# Substitutions in a minibinder against a Bacillariophyta glutaredoxin domain-containing protein

The target was a glutaredoxin domain-containing protein from Bacillariophyta.

Target sequence: MTEKIFIVLVSKGVSDRTQREHQRRASLILESKNIPYVTVDGMDPEQRVRRNKLFEISGRRGQYPQFFFQLPDETITFLGGFETLEILNDTTTMSEEQTSQCYPELQTWEQTFGDVVPAFSS

Starting binder sequence: GAAEPRRQLRAILARFSPEDIERFVELREMDKAGLEENFTLYEEELYYSLGNQVAPYRPYFLAYIQ

In silico complex, binder last:
Amino acid sequence: MTEKIFIVLVSKGVSDRTQREHQRRASLILESKNIPYVTVDGMDPEQRVRRNKLFEISGRRGQYPQFFFQLPDETITFLGGFETLEILNDTTTMSEEQTSQCYPELQTWEQTFGDVVPAFSS
Amino acid sequence: GAAEPRRQLRAILARFSPEDIERFVELREMDKAGLEENFTLYEEELYYSLGNQVAPYRPYFLAYIQ
């Protein structure tokens, strides 16, 4: 059981209307589930290096939103895009058996987010 | 057939404003001229966002912008 930080890559100035809507919906999902997260804004010049590192990890340059975990050893792993978050959220109304039958390779919401901690103590 | 890729391309382009599509075409010309280091952060994001989405439909996109 390893504590991890959830990172959300967004862009305040994203041009794609669908991605803009997905960013808004992602905020609503995460807030409703009380998941703490750190935001990296692709339009913030001071975060350009961090943004570019995240794009290299995911291989999805110019796409928003994207979701990552940072582990205690500072390794960053890619979780997915909005489609991943939406599916995980939808499965929270399903039993673990139903989820395994419908999405056999998908971890549950608790398996995915249960170890997430705030970047700073609240 | 050829109608399916054109439909998918138009669906992608409908997600962007006409102004951003026009800017993207200009950015493509700037990139060809070796001027991509002059892109603003906004232009950089537009270039890669729309560019990556139209890349599978490149021949259709090139025909569209003529």

Nothing was measured in the laboratory; every structure and outcome came from computational prediction.

## Helix 1 and the adjoining loop

Round 1 introduced R15Y and F16G into the starting design, the first baseline. Binder Arg15, in helix 1, had formed a salt bridge with target Asp16, a backbone hydrogen bond with target Arg17 and a contact with target Thr18. Binder Phe16, in the next loop, had rested against target Ser15 and Asp16. The resulting interface was predicted to be far less stable. The variant could not be placed reliably on the target. Losing a charge pair and an aromatic surface could each have contributed.

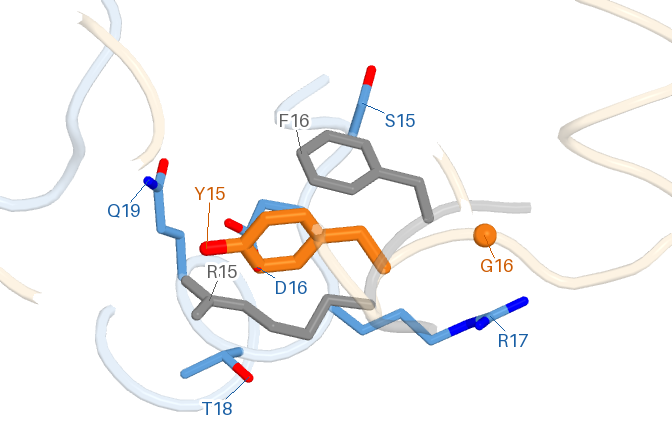
R15Y and F16G laid onto the earlier pose near target Ser15, Asp16, Arg17, Thr18 and Gln19, with old side chains in gray, new ones in orange and target residues in blue. The close-ups each come from a single predicted structure, whose polar contacts are dashed; a bond that most other predictions lack is treated as absent in the text.

Round 2 combined R15H with L41Y. Besides the Arg15 contacts, this concerned binder Leu41 in helix 3, which had lain against target Met43, Pro45 and Arg48. The variant was classed as sharply lowering predicted affinity. No dependable binding mode emerged. Histidine is shorter than arginine and mostly uncharged, and tyrosine is bulkier than leucine, so either could have been responsible.

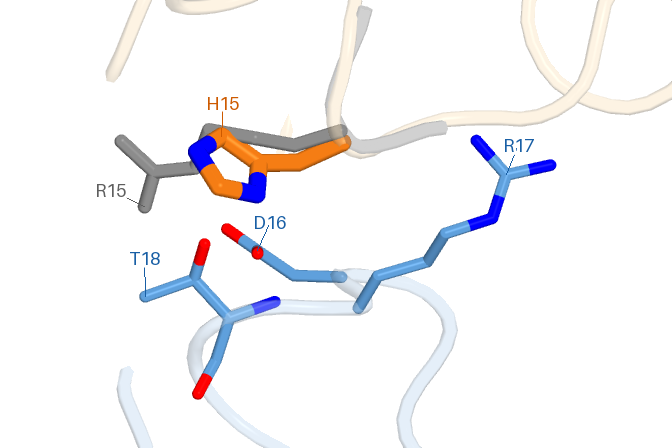
R15H laid onto the earlier pose, with target Asp16, Arg17 and Thr18.

## Along helix 3

Round 3 tested Q53L in helix 3, where binder Gln53 had hydrogen-bonded to target Asp16. With this substitution, binding was expected to stay about level, and the baseline was kept. Leu53 only grazed target Asp16, which suggested that the hydrogen bond had contributed little.

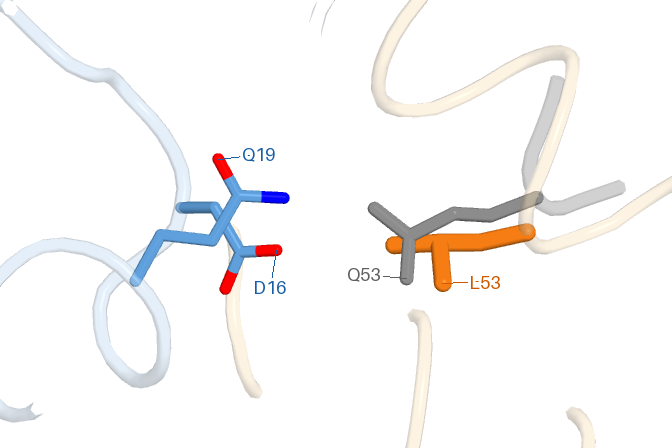
Q53L with target Asp16 and Gln19.

Round 4 paired Q53L with E45D. Binder Glu45 had hydrogen-bonded to target Ser11 and Tyr64 and pressed against target Met43 and Tyr64. Predicted affinity showed a large improvement, and both substitutions entered the baseline. Asp45 kept the interactions with target Tyr64 and formed a salt bridge with target Arg51. Elsewhere, binder Arg15 gained a hydrogen bond to target Thr18, while binder Ser49 lost its bond to the backbone of target Gly62. Since Q53L alone had been neutral, E45D was the likely source of the gain. Its carboxylate, held one methylene closer to the helix, may have let the binder seat better.

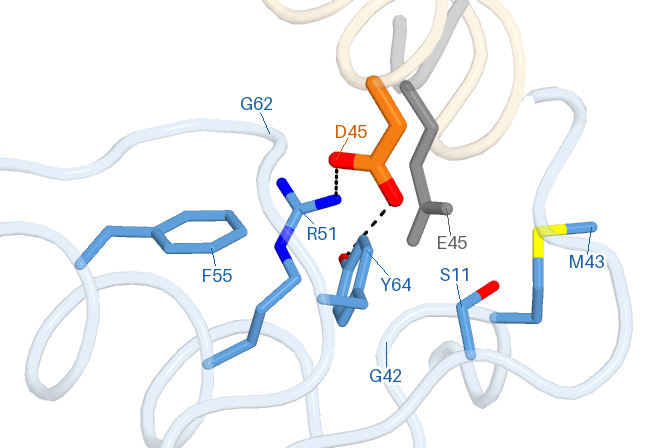
E45D with surrounding target residues, including Ser11, Met43, Arg51 and Tyr64.

Round 5 introduced L41I and L46K. Binder Leu41 had contacted target Met43, Pro45 and Arg48, whereas binder Leu46 had only brushed target Ser15. For modelled binding, the pair was very harmful and was discarded. The position of the binder became uncertain. Isoleucine branches nearer the backbone and may have fitted poorly, or lysine may have disturbed a nonpolar site on the binder.

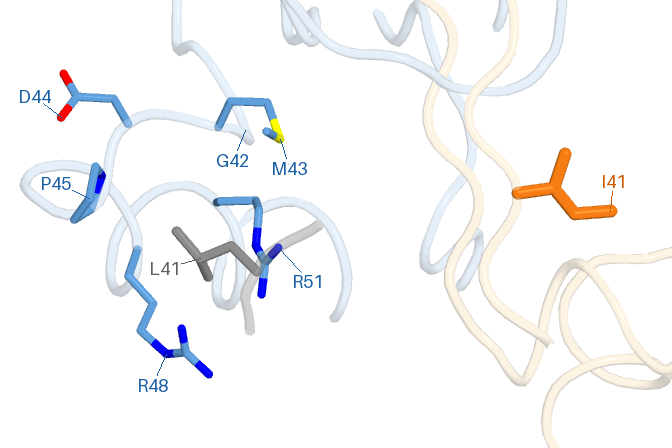
L41I laid onto the earlier pose, with target Gly42, Met43, Asp44, Pro45, Arg48 and Arg51.

Round 6 tested D45V, replacing the binder aspartate that engaged target Arg51 and Tyr64. The substitution greatly weakened the predicted interaction. No convincing complex was obtained. Valine can form neither a salt bridge nor a side-chain hydrogen bond, so it probably left this polar site unsatisfied.

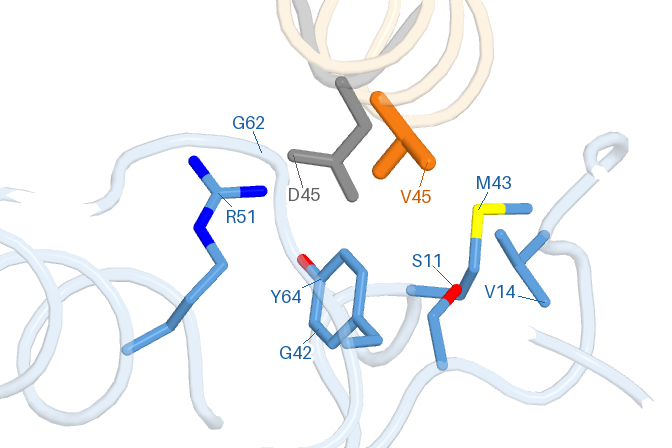
D45V with nearby target residues, including Ser11, Met43, Arg51 and Tyr64.

Round 7 made D45S at the same binder position facing target Arg51 and Tyr64. The modelled interface was much less stable than that of the baseline. Again the binder had no well-defined placement. A small hydroxyl group apparently could not stand in for the charge and reach of aspartate.

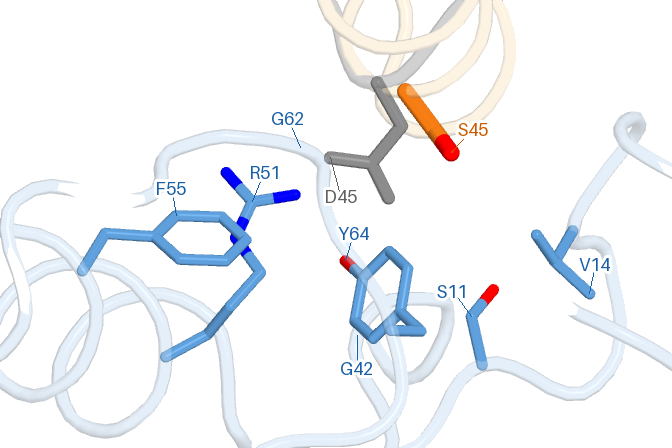
D45S with nearby target residues, including Ser11, Arg51, Gly62 and Tyr64.

## The target's arginine cluster and nearby residues

Round 8 tested E44D. In the baseline, binder Glu44 had formed salt bridges with target Arg48 and Arg51. The variant was classed as enhancing predicted affinity and became the baseline. Asp44 paired with target Arg51 and Arg61, and binder Leu41 exchanged its contact with target Pro45 for one with Arg51. The retained negative charge suited this basic patch, although the contacts did not show why the new pairing was preferred.

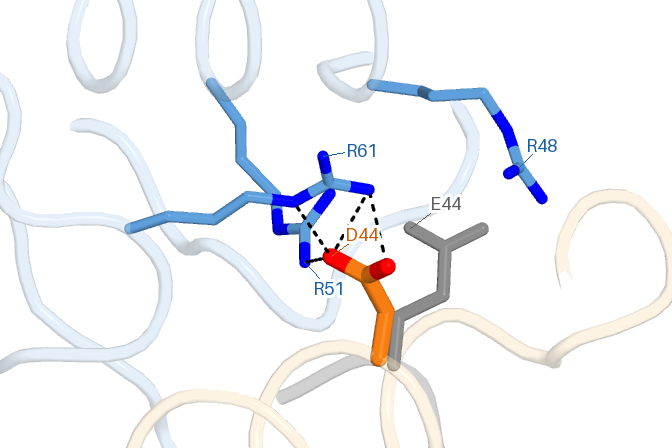
E44D with target Arg48, Arg51 and Arg61.

Round 9 introduced L41P, where binder Leu41 now lay against target Met43, Arg48 and Arg51. With proline in place, binding was expected to fall steeply. Pro41 still touched target Met43, Pro45 and Arg48, and the backbone of binder Phe39 gained a hydrogen bond to target Arg48, but binder Tyr42 left target Ser15. These contacts did not explain so large a decline. Proline may have filled the site less well or altered the local helical backbone.

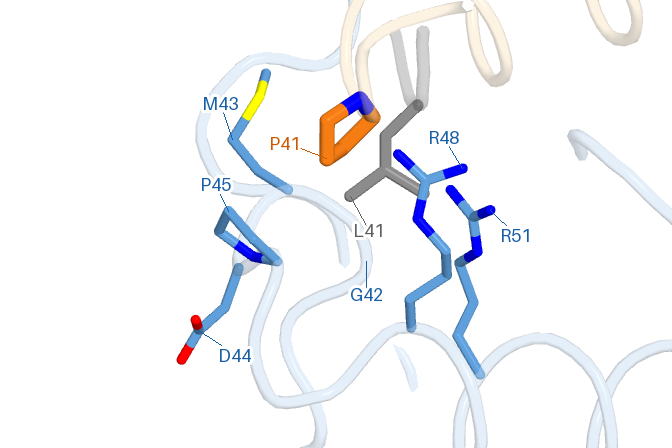
L41P with target Gly42, Met43, Asp44, Pro45, Arg48 and Arg51.

Round 10 combined L41A with L53I. Binder Leu41 had the same contacts as before, and binder Leu53 had lightly touched target Asp16. Computed affinity showed a large decline from the baseline. Ala41 reached only target Met43, while Ile53 skimmed target Asp16, Gln19 and Gln63. Hydrogen bonds appeared from binder Asp45, Ser49 and Asn52 to target Ser11, Gly62 and Arg61, respectively, but did not compensate. Lost nonpolar surface at position 41 was a plausible cause, though L53I could not be excluded.

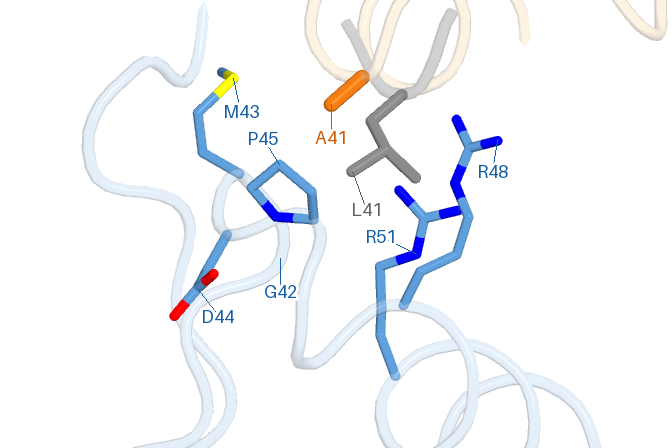
L41A with target Gly42, Met43, Asp44, Pro45, Arg48 and Arg51.

Round 11 combined D44E with S49N. Binder Asp44 had paired with target Arg51 and Arg61, and binder Ser49 had made only glancing contact with target Ser15, Gln19 and Gly62. For predicted binding, the pair was beneficial, and both were carried forward. The restored Glu44 bridged target Arg48, Arg51 and Arg61. Asn49 hydrogen-bonded to target Gln19 and the backbones of target Asp16 and Gly62, and its own backbone bonded to target Gln63. Binder Asp45 gave up target Arg51 but gained Ser11 and Met43, and binder Leu41 returned from target Arg51 to Pro45.

This design differed from the round 4 baseline only by S49N, which supported a benefit from asparagine. Its amide can both donate and accept hydrogen bonds, and probably suited the exposed backbone groups of the target's loops. The separate effect of D44E was unknown.

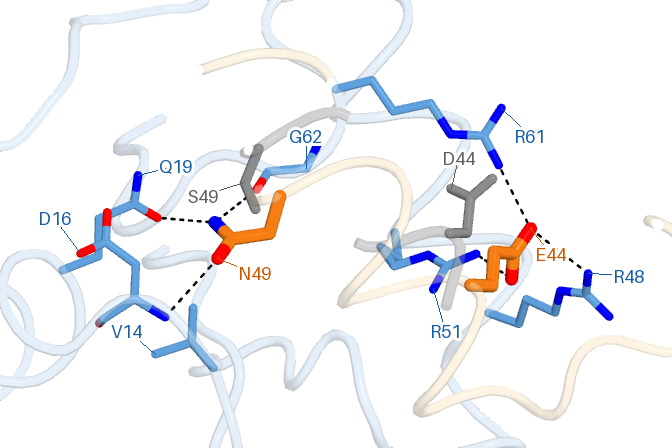
S49N and D44E with target Val14, Asp16, Gln19, Arg48, Arg51, Arg61 and Gly62.

Round 12 introduced R15L and N49Q. Binder Arg15 had engaged target Asp16, Arg17 and Thr18, and binder Asn49 had made the hydrogen bonds just described. Together they severely weakened the modelled interaction. The prediction did not settle on a credible arrangement. Leucine removed the charge facing target Asp16, and glutamine may have extended the amide past its partners, but the two effects were not separable.

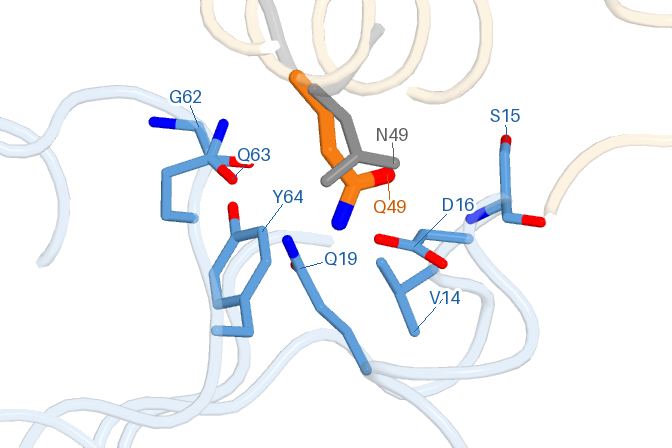
N49Q laid onto the earlier pose, with target residues including Asp16, Gln19, Gly62 and Gln63.

Round 13 combined E44W with D45E. Binder Glu44 had bridged the target's arginine cluster, and binder Asp45 had contacted target Ser11, Met43 and Tyr64. The interface was predicted to be far less stable. Trp44 made no persistent contact with the target, whereas Glu45 kept the same partners as Asp45. Loss of the salt bridges was the most visible explanation, but D45E also undid a substitution that had appeared favorable in round 4.

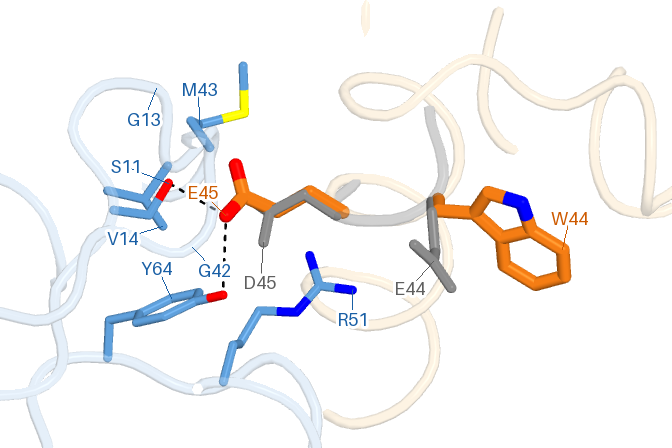
D45E and E44W with target residues including Ser11, Met43, Arg51 and Tyr64.

## The binder loop facing target Ser15 and Asp16

Round 14 tested F16Y alone, at the binder ring that rested on target Ser15 and Asp16. The variant was classed as strongly lowering computed affinity. It yielded no trustworthy docked structure. As the only addition was a hydroxyl group, the ring may have occupied a site too tight or too nonpolar to accept one, possibly within the binder's own fold.

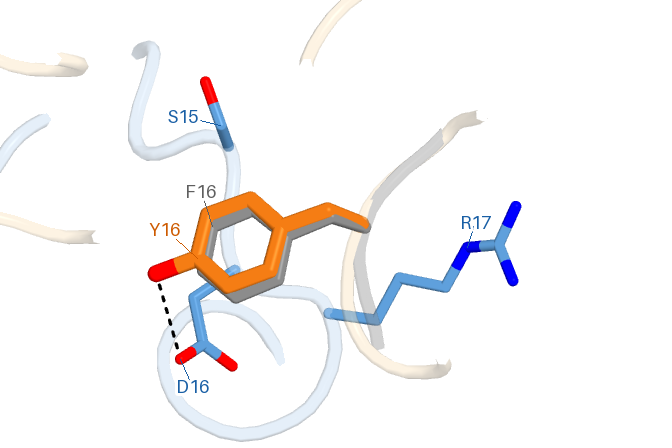
F16Y with target Ser15, Asp16 and Arg17.

Round 15 combined F16Y with L46V, the latter at a binder leucine that had made marginal contact with target Ser15. With both applied, binding was expected to drop markedly. The binding mode was again unresolved. F16Y had been enough to cause this alone, so the round showed only that Val46 did not rescue it.

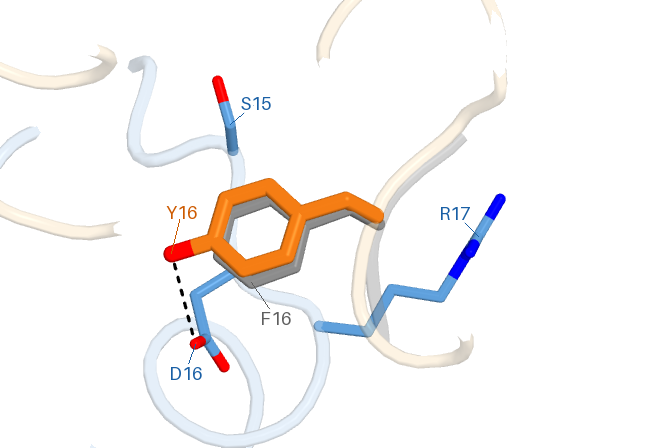
F16Y, from the variant also carrying L46V, with target Ser15, Asp16 and Arg17.

Round 16 introduced F16R and L41I. Binder Phe16 had contacted target Ser15 and Asp16, and binder Leu41 had lain against target Pro45 and Arg48. Predicted affinity fell far below the baseline. No reliable complex was modelled, even though arginine might in principle have paired with target Asp16. The result was consistent with a need for phenylalanine at position 16, but L41I had also been present in the round 5 decline.

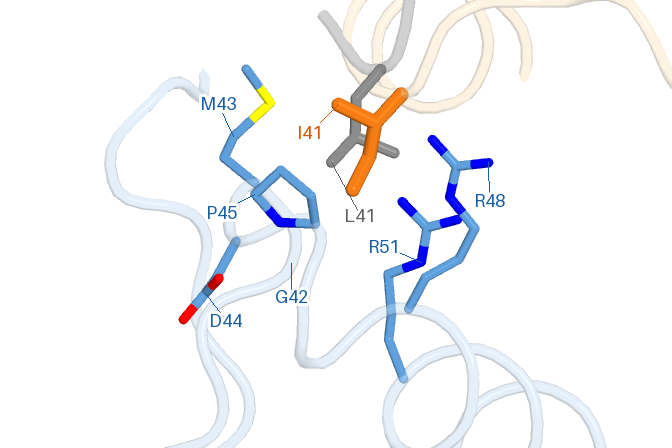
L41I with target Gly42, Met43, Asp44, Pro45, Arg48 and Arg51.

## Helix 3 beside target Met43, Gln19 and Gln63

Round 17 tested Y42F, where binder Tyr42 had leaned on target Met43. For predicted binding, the substitution was essentially inconsequential, and tyrosine was retained. Phe42 made the same contact, suggesting that the ring supplied it and the hydroxyl group was dispensable.

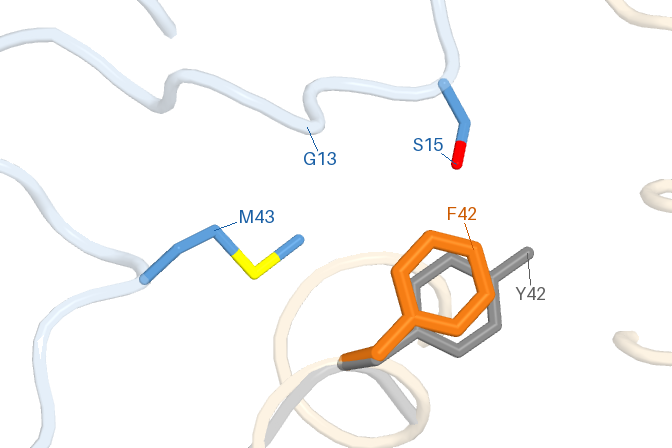
Y42F with target Gly13, Ser15 and Met43.

Round 18 introduced N49L, replacing the binder asparagine that hydrogen-bonded to target Asp16, Gln19, Gly62 and Gln63. It greatly weakened the computed interaction. The variant had no dependable position on the target. Leucine resembles asparagine in size but has no polar side-chain atoms, so it probably covered the target's polar groups without bonding to them.

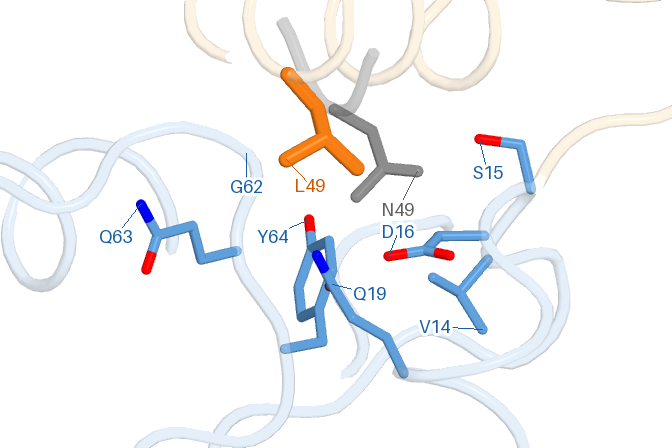
N49L with target residues including Asp16, Gln19, Gly62 and Gln63.

Round 19 tested L53E, where binder Leu53 had come to rest against target Gln63. The modelled interface was less stable than that of the baseline. Glu53 hydrogen-bonded to target Gln19 but brought a negative charge close to target Asp16. The bonds from binder Arg15 to target Thr18 and from binder Asn49 to target Gln63 were lost. Charge repulsion was a likely cause, since neutral glutamine and leucine had been interchangeable here in round 3.

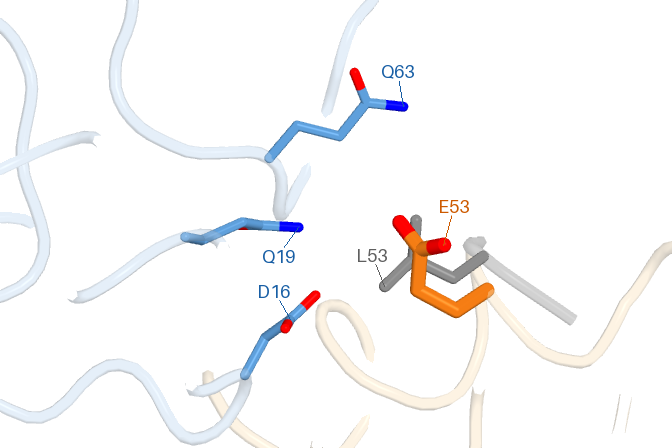
L53E with target Asp16, Gln19 and Gln63.

## The complete interface

The best design was the round 11 baseline, which differed from the start by E45D, S49N and Q53L, with position 44 back at glutamate. Its interface was modelled with confidence, and its predicted binding was far better than that of the starting design.

Final binder sequence: GAAEPRRQLRAILARFSPEDIERFVELREMDKAGLEENFTLYEEDLYYNLGNLVAPYRPYFLAYIQ

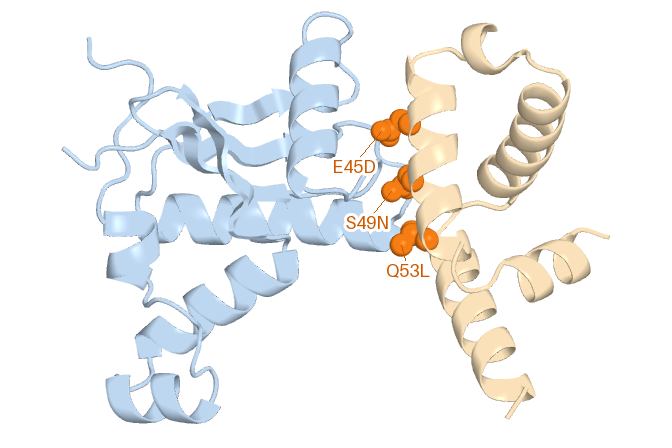
The final complex, with the target in pale blue, the binder in pale orange and side chains that differ from the start as orange spheres.

The predictions favored an interface carried largely by short or charged polar side chains on helix 3. Binder position 44 was best served by an acid, either glutamate or aspartate, facing target Arg48, Arg51 and Arg61. Position 45 favored aspartate beside target Ser11, Met43 and Tyr64, and position 49 favored asparagine linking target Gln19 with the backbones of Asp16 and Gly62. Binder Tyr48 and Asn52 also contacted target Arg61 but were never varied.

Around this polar center, the predictions favored keeping binder Leu41 against target Pro45 and Arg48, and binder Phe16 against target Ser15 and Asp16. They also supported binder Arg15 opposite target Asp16, although it was never changed alone. Position 42 accepted tyrosine or phenylalanine, and position 53 glutamine or leucine. The substitutions to avoid, on the predicted evidence, were proline at 41, tyrosine at 16, an uncharged residue at 45, a nonpolar residue at 49 and an acid at 53 near target Asp16.